Interviewer: The target is a methyltransferase domain-containing protein from Thermomonosporaceae.
Target sequence: MSWKTASFTAFWYDFAVQNRVLSRVGARVLWNYDIDHLHTSIAAQDPSALTLDIPCGGGIAVTDNPRHVAADLSRTMLNRARRKTTTLLQADIYALPFKNSTFDTCLTYNGLHCLPDPAAAVRELARVLRPSGWLRGTTIVRGAGRDPLINLLRRQGTFGNPGTVTDLRTWLTTAGLTSIELTHSGAVTGFTARK
Starting binder, 87 residues: MKTLEELIEEIEEEFPFADIDSLKDGIAKIYFNEDDNILAVSIGDVKLIKGDVDVDDLPEEAEEVIEDDDNYIYSSEGVITVKIKRK
Every structure and every verdict here is a model's computed opinion of the interface, and nothing has been measured at the bench. The first candidate joins F17Y, D52L and D57E, all in binder loops. How does it do?

Designer: It ranks lower than the starting design. F17 sits against the target's V69, T87, F98 and F103, D52 pairs with the oppositely charged R82, and D57 only grazes R75. The model finds no reliable placement for the candidate, so its new contacts can't be read. One plausible reason is that tyrosine brings a polar hydroxyl into a largely nonpolar pocket.

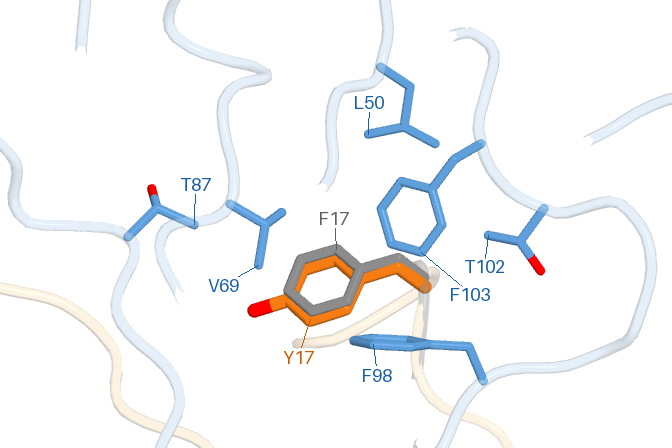
F17Y in close-up, old side chain gray and new one orange, with target residues including V69, T87, F98 and F103 in blue. These views use one predicted model apiece and draw its polar contacts as dashes; the text follows the consensus of the predictions, so the two can differ.

Interviewer: Next is L23Y/L58E, again in loops and again on the starting design. What is the verdict?

Designer: Disfavored by the calculation. L23 lightly touches the target's P97, while L58 offers a backbone hydrogen bond to R75. Once more the model can't settle the complex. The contacts don't explain this well: a glutamate near an arginine might be expected to attract it.

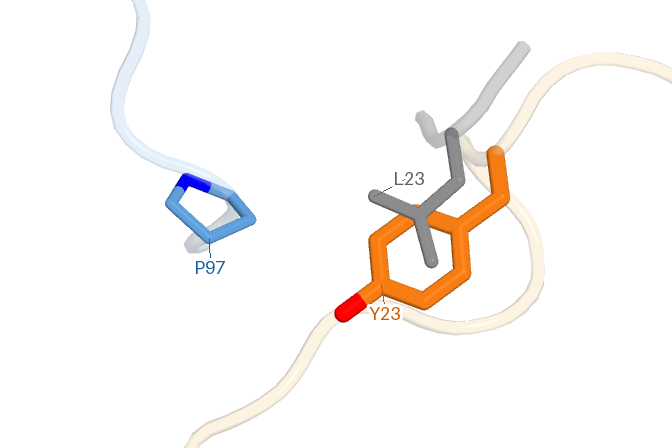
L23Y beside the target's P97.

Interviewer: The third candidate is F17D/K47A/P59F. K47 is on strand 3, the other two in loops. What happens?

Designer: Predicted affinity decreases, and the starting design stays. F17 fills the pocket already described, K47 pairs with Q90 through backbone and side chain, and P59 gives R75 a backbone hydrogen bond. No dependable pose comes back. Aspartate's charge probably suits that nonpolar pocket poorly, though the three replacements can't be separated.

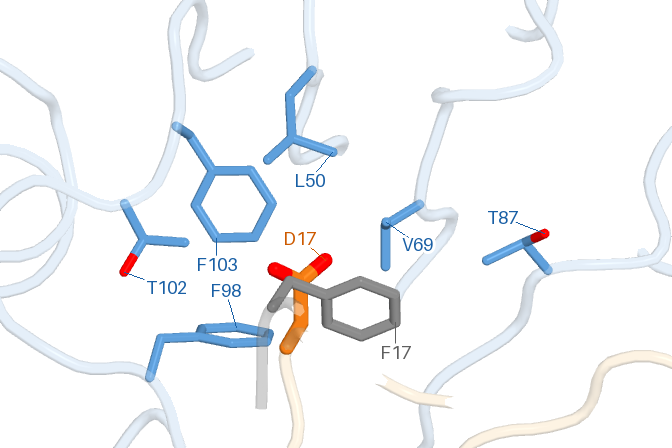
F17D laid onto the earlier design's pose, near the target's V69, T87, F98 and F103.

Interviewer: Now A18I/V55I, two loop positions. A18 lies near P97 and F98, and V55 lies against R75, L78 and N79. Does the ranking move?

Designer: It ranks far higher, and both replacements enter the working design. I18 now rests firmly against the target's P97. I55 keeps its three neighbors and its backbone hydrogen bond to N79, though the one to R75 is gone. A modest gain in nonpolar surface at each site may be what helps; the pair was tried only together.

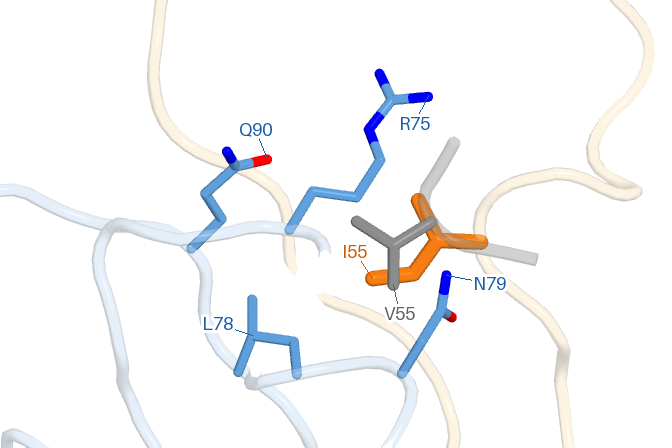
V55I with the target's R75, L78, N79 and Q90.

Interviewer: On that design comes K47G/D54Y/D56N. What does the model say?

Designer: It is predicted to be harmful. G47 keeps the backbone pairing with the target's Q90 but loses the side-chain contact. D54 had a salt bridge with R82; Y54 replaces it with a hydrogen bond. D56 had a salt bridge with R75 and a hydrogen bond to N79, and N56 just skims both. Losing negative charge opposite two arginines is a likely cause.

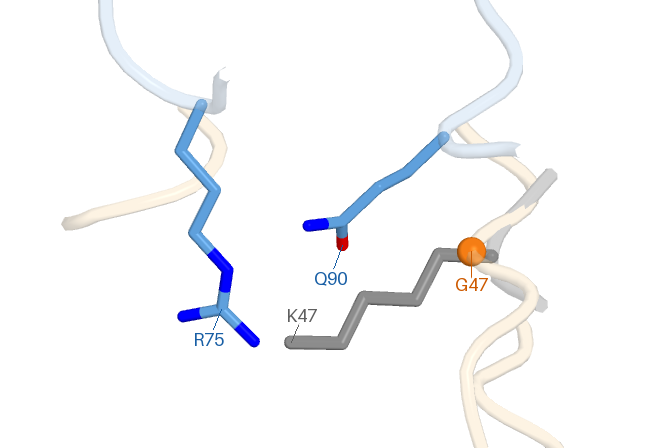
K47G near the target's R75 and Q90.

Interviewer: The next candidate is F17W/G26L/E60D. G26 is on strand 1 and, like E60 in its loop, has no lasting contact with the target. How does it fare?

Designer: It ranks higher, so all three replacements carry forward. W17 touches the same target residues as F17 did: V69, T87 and F98. D60 gains a salt bridge with R75, while L26 still contacts nothing. Elsewhere, K50 gains a hydrogen bond to T87, D52 a salt bridge with R82 and V53 a backbone hydrogen bond to R82; F15 loses its contact with T87. Tryptophan's larger aromatic surface may contribute, but nothing isolates it.

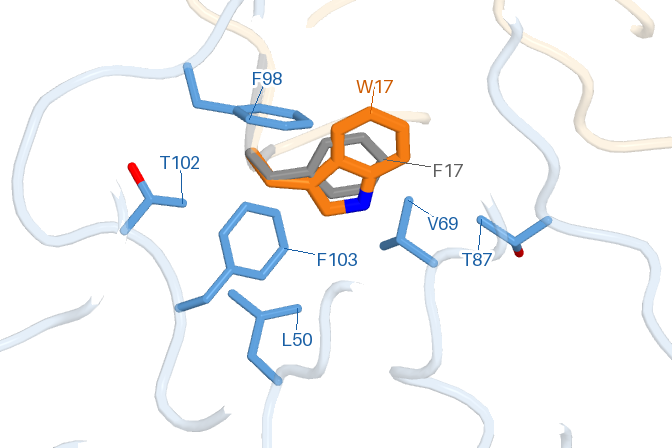
F17W with target residues including V69, T87 and F98.

Interviewer: Then K47E/I55L, which reverses a charge and swaps one nonpolar side chain for another of equal size. The result?

Designer: It ranks far lower. E47 does form a salt bridge with the target's R75 and keeps its pairing with Q90. But L55 touches only R75, losing L78, N79 and both backbone hydrogen bonds. K50, L58 and D60 also lose their bonds to T87, R75 and R75 respectively. Leucine's different shape may fit this spot less well than isoleucine's.

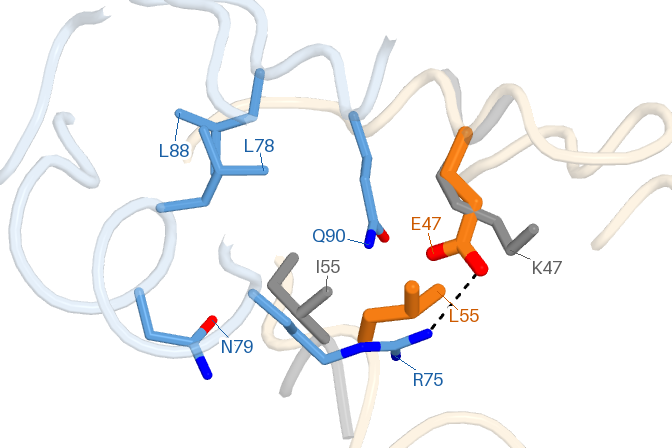
I55L and K47E near the target's R75, L78, N79 and Q90.

Interviewer: K47S/V53E goes onto the same working design. V53, in a loop, holds R82 through its backbone. What is the outcome?

Designer: The calculation disfavors it. S47 keeps the backbone pairing with the target's Q90 and adds a hydrogen bond, but E53 loses its bond to R82 and merely brushes it. D52's salt bridge with R82 and K50's bond to T87 also go, while F15 regains T87. Glutamate's charge should suit R82, so charge alone doesn't explain the drop.

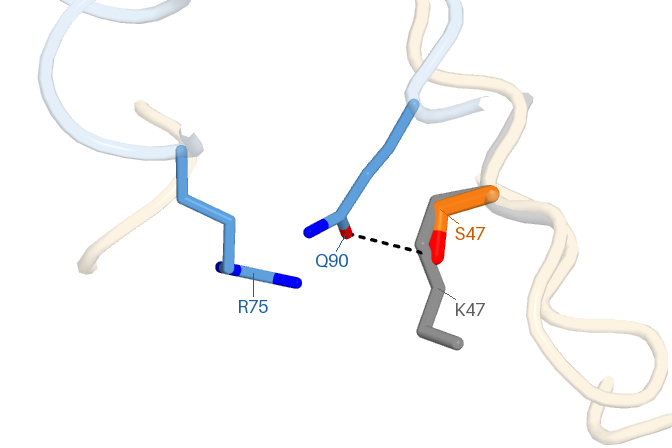
K47S near the target's R75 and Q90.

Interviewer: What about W17D/K50M/D54E, all in loops?

Designer: Predicted affinity decreases sharply. In the working design, W17 covers V69, T87 and F98 on the target, K50 hydrogen-bonds to T86 and T87, and D54 bonds to N79. The candidate has no trustworthy pose. As with F17D, a charged side chain in the nonpolar pocket is a reasonable suspect, with K50M and D54E as possible accomplices.

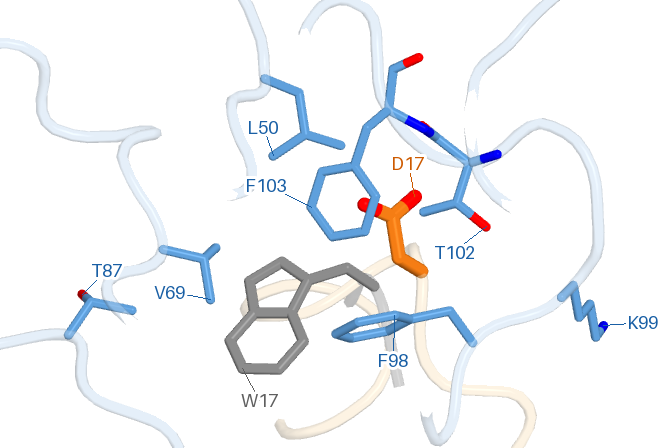
W17D laid onto the earlier design's pose, near the target's V69, T87 and F98.

Interviewer: And L23R/I55K/D57N? L23 now rests on P97, I55 holds R75, L78 and N79, and D57 has no lasting contact.

Designer: This one falls a long way in the ranking, and the model can't place it consistently. I55K puts a positive charge beside the target's R75, where repulsion is likely. L23R adds another positive charge, and the separate effects remain unknown.

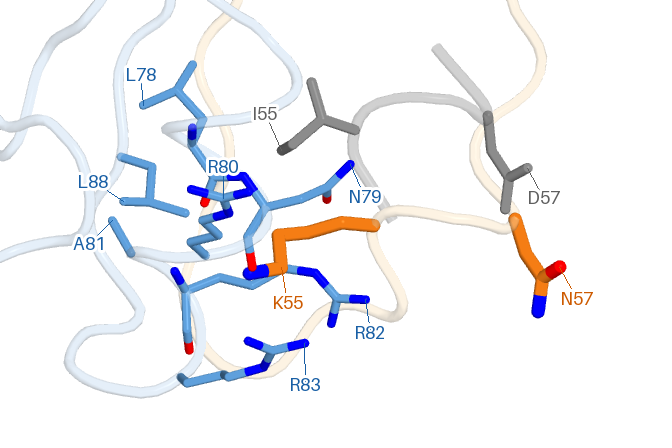
I55K and D57N laid onto the earlier design's pose, near target residues including L78, N79 and R82.

Interviewer: K47L/I55F/D56F makes three positions more nonpolar. How does the model take it?

Designer: As harmful. L47 keeps only its backbone pairing with the target's Q90. F55 still touches R75, L78 and N79 but loses its backbone hydrogen bonds, and F56 gains contact with N79. L58's backbone bond and D60's salt bridge, both to R75, vanish. Perhaps the bulky rings cost more in lost polar contacts than they return.

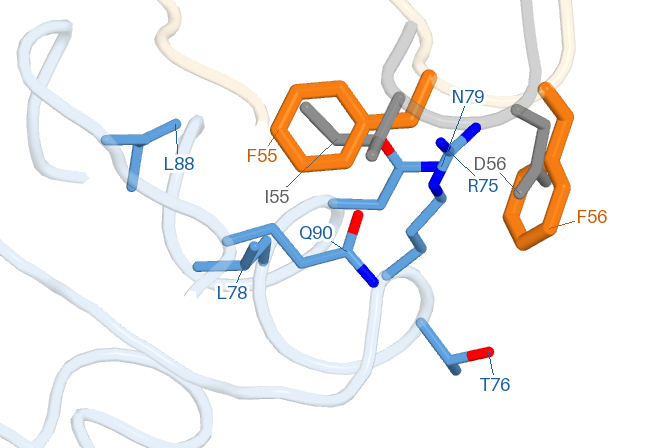
I55F and D56F near target residues including R75, L78 and N79.

Interviewer: L23M/L58Q/P59Y follows. L58 and P59 both give backbone hydrogen bonds to R75. Where does it land?

Designer: Below the working design. M23 still rests on the target's P97, but Q58 and Y59 have no lasting contact. I55 loses its hold on R75, and D54 its bond to N79; D56 gains contact with R75. The likely cost is the loosened grip on R75, since L23's contact survives.

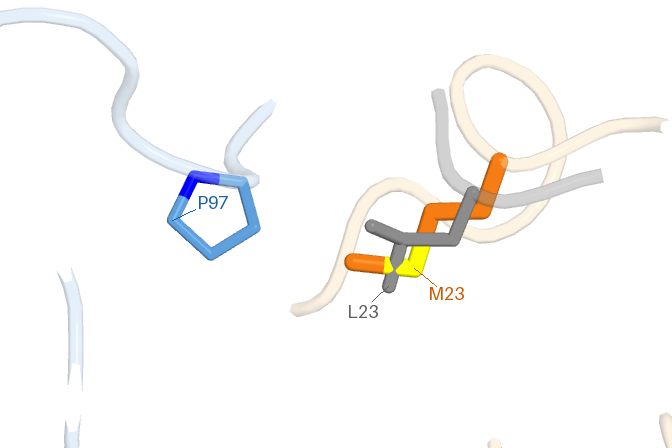
L23M beside the target's P97.

Interviewer: Now D19F/K50Y/I55L. D19 pairs with P97 through its backbone and touches F98 and K99. What is predicted?

Designer: A large loss. No stable pose emerges, so it is unclear which of D19's, K50's or I55's contacts fail. The contacts don't single out a cause, although I55L has already appeared in one poorly ranked candidate.

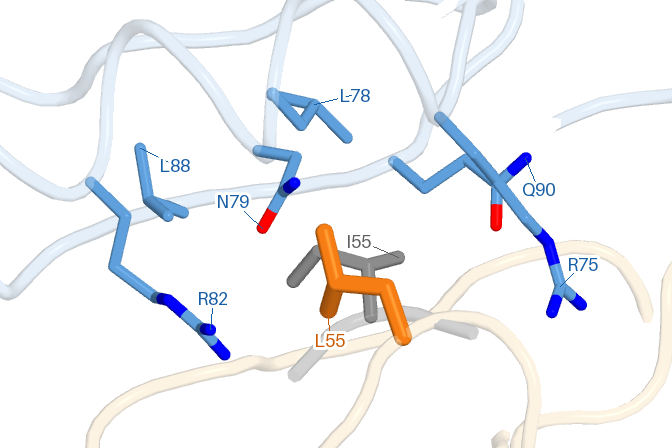
I55L near target residues including R75, L78, N79 and R82.

Interviewer: K47F/D52R/I55L puts a positive charge where D52 makes its salt bridge with R82. What does that do?

Designer: The candidate is strongly disfavored. R52 now sits near the target's R82 with the same charge, so repulsion is the simplest explanation. F47 gains contact with R75 and keeps its backbone pairing with Q90. L55 retains R75, L78 and N79 but loses the backbone bond to R75. Bonds from K50 to T87, D54 to N79 and L58 to R75 disappear too.

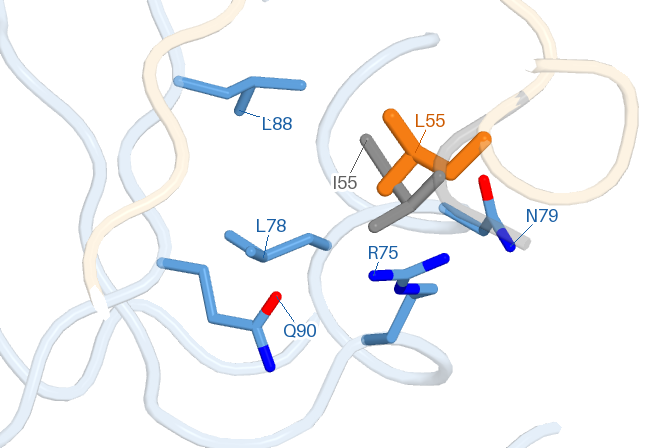
I55L near target residues including R75, L78 and N79.

Interviewer: The next candidate, I18V/I49G/G51A, involves small changes in size. I49 is on strand 3, paired with L88 and resting against it; G51 lies near T86. Does it hold up?

Designer: It ranks much lower, with no dependable pose. I49G strips away the side chain that covers the target's L88, a probable loss of nonpolar contact. I18V trims the contact with P97, and G51A may matter as well; the trial can't apportion the blame.

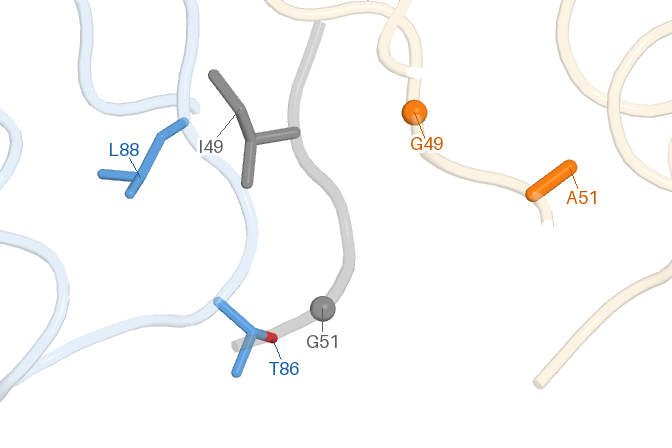
I49G and G51A laid onto the earlier design's pose, near the target's T86 and L88.

Interviewer: E10L/D52N/V53I comes next. E10, on helix 1, has no lasting contact with the target. How is this one judged?

Designer: It is favored by the calculation, and all three replacements join the working design. That is surprising from the contacts: N52 gives up the salt bridge with the target's R82, and D54 and I55 lose their bonds to N79. I53 keeps its backbone bond to R82, and L10 still touches nothing. The listed contacts don't explain the gain.

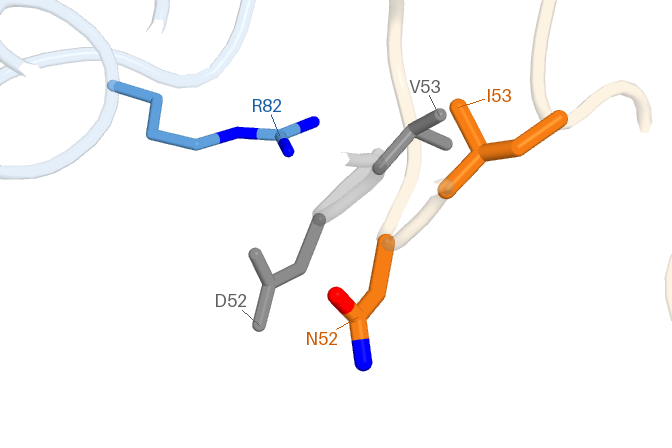
V53I and D52N near the target's R82.

Interviewer: And I18M/S22M/L58Q, on that updated design? S22 only skirts P97.

Designer: It is predicted to be much worse. M18 and M22 both rest against the target's P97, yet Q58 loses its backbone bond to R75. I55 and P59 lose theirs as well, and I55 lets go of N79. Added contact at P97 apparently doesn't repay a weaker hold on R75.

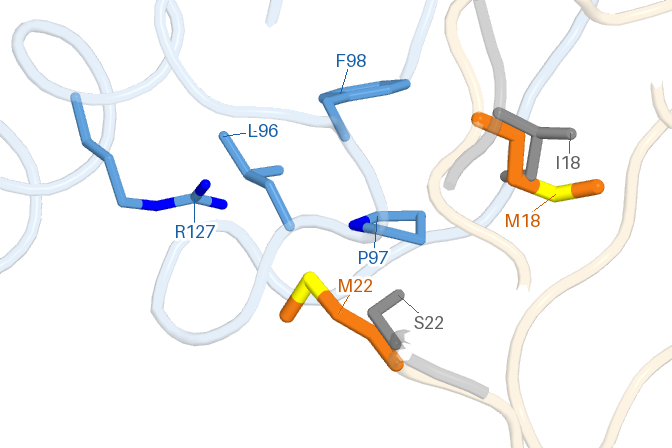
S22M and I18M near target residues including P97 and F98.

Interviewer: So which design stands at the end, and what does it carry?

Designer: The best is the working design with E10L, F17W, A18I, G26L, D52N, V53I, V55I and E60D. It ranks far higher than the start, and its predicted interface is confident.
Final design: MKTLEELIELIEEEFPWIDIDSLKDLIAKIYFNEDDNILAVSIGDVKLIKGNIDIDDLPDEAEEVIEDDDNYIYSSEGVITVKIKRK

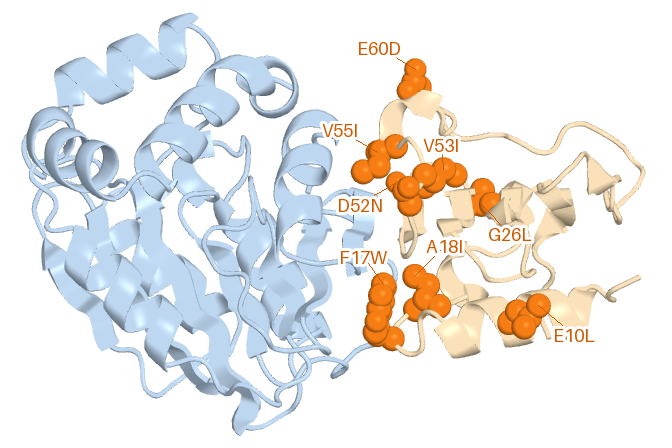
The whole final complex, target pale blue and binder pale orange, with side chains that differ from the start as orange spheres.

Interviewer: What does this target want from a binder?

Designer: The predictions favor a large, nonpolar aromatic at 17, against V69, T87 and F98. Tryptophan sits in the best design, while tyrosine and aspartate appear only in losing candidates. Around P97, they favor isoleucine at 18 and leucine at 23. Position 55 wants isoleucine against R75, L78 and N79; leucine, phenylalanine and lysine all come with losses.

Much of the rest is about holding arginines. L58 and P59 offer backbone bonds to R75, and every candidate that changes either ranks lower. An acid at 60 can add a salt bridge there. Near R82, isoleucine at 53 and asparagine at 52 are in the best design, so a salt bridge from 52 isn't essential, but arginine there looks risky.

On strand 3, keep I49 against L88 and K47 beside Q90. Six other residues at 47 all sit in losing candidates, even the glutamate that bonds to R75, and the contacts don't say why. What to avoid, then, is charge in the aromatic pocket, added positive charge near R75 and R82, and disruption of the loop from 55 to 60. Most of these replacements were tested in groups, so each lesson is a lead rather than a proof.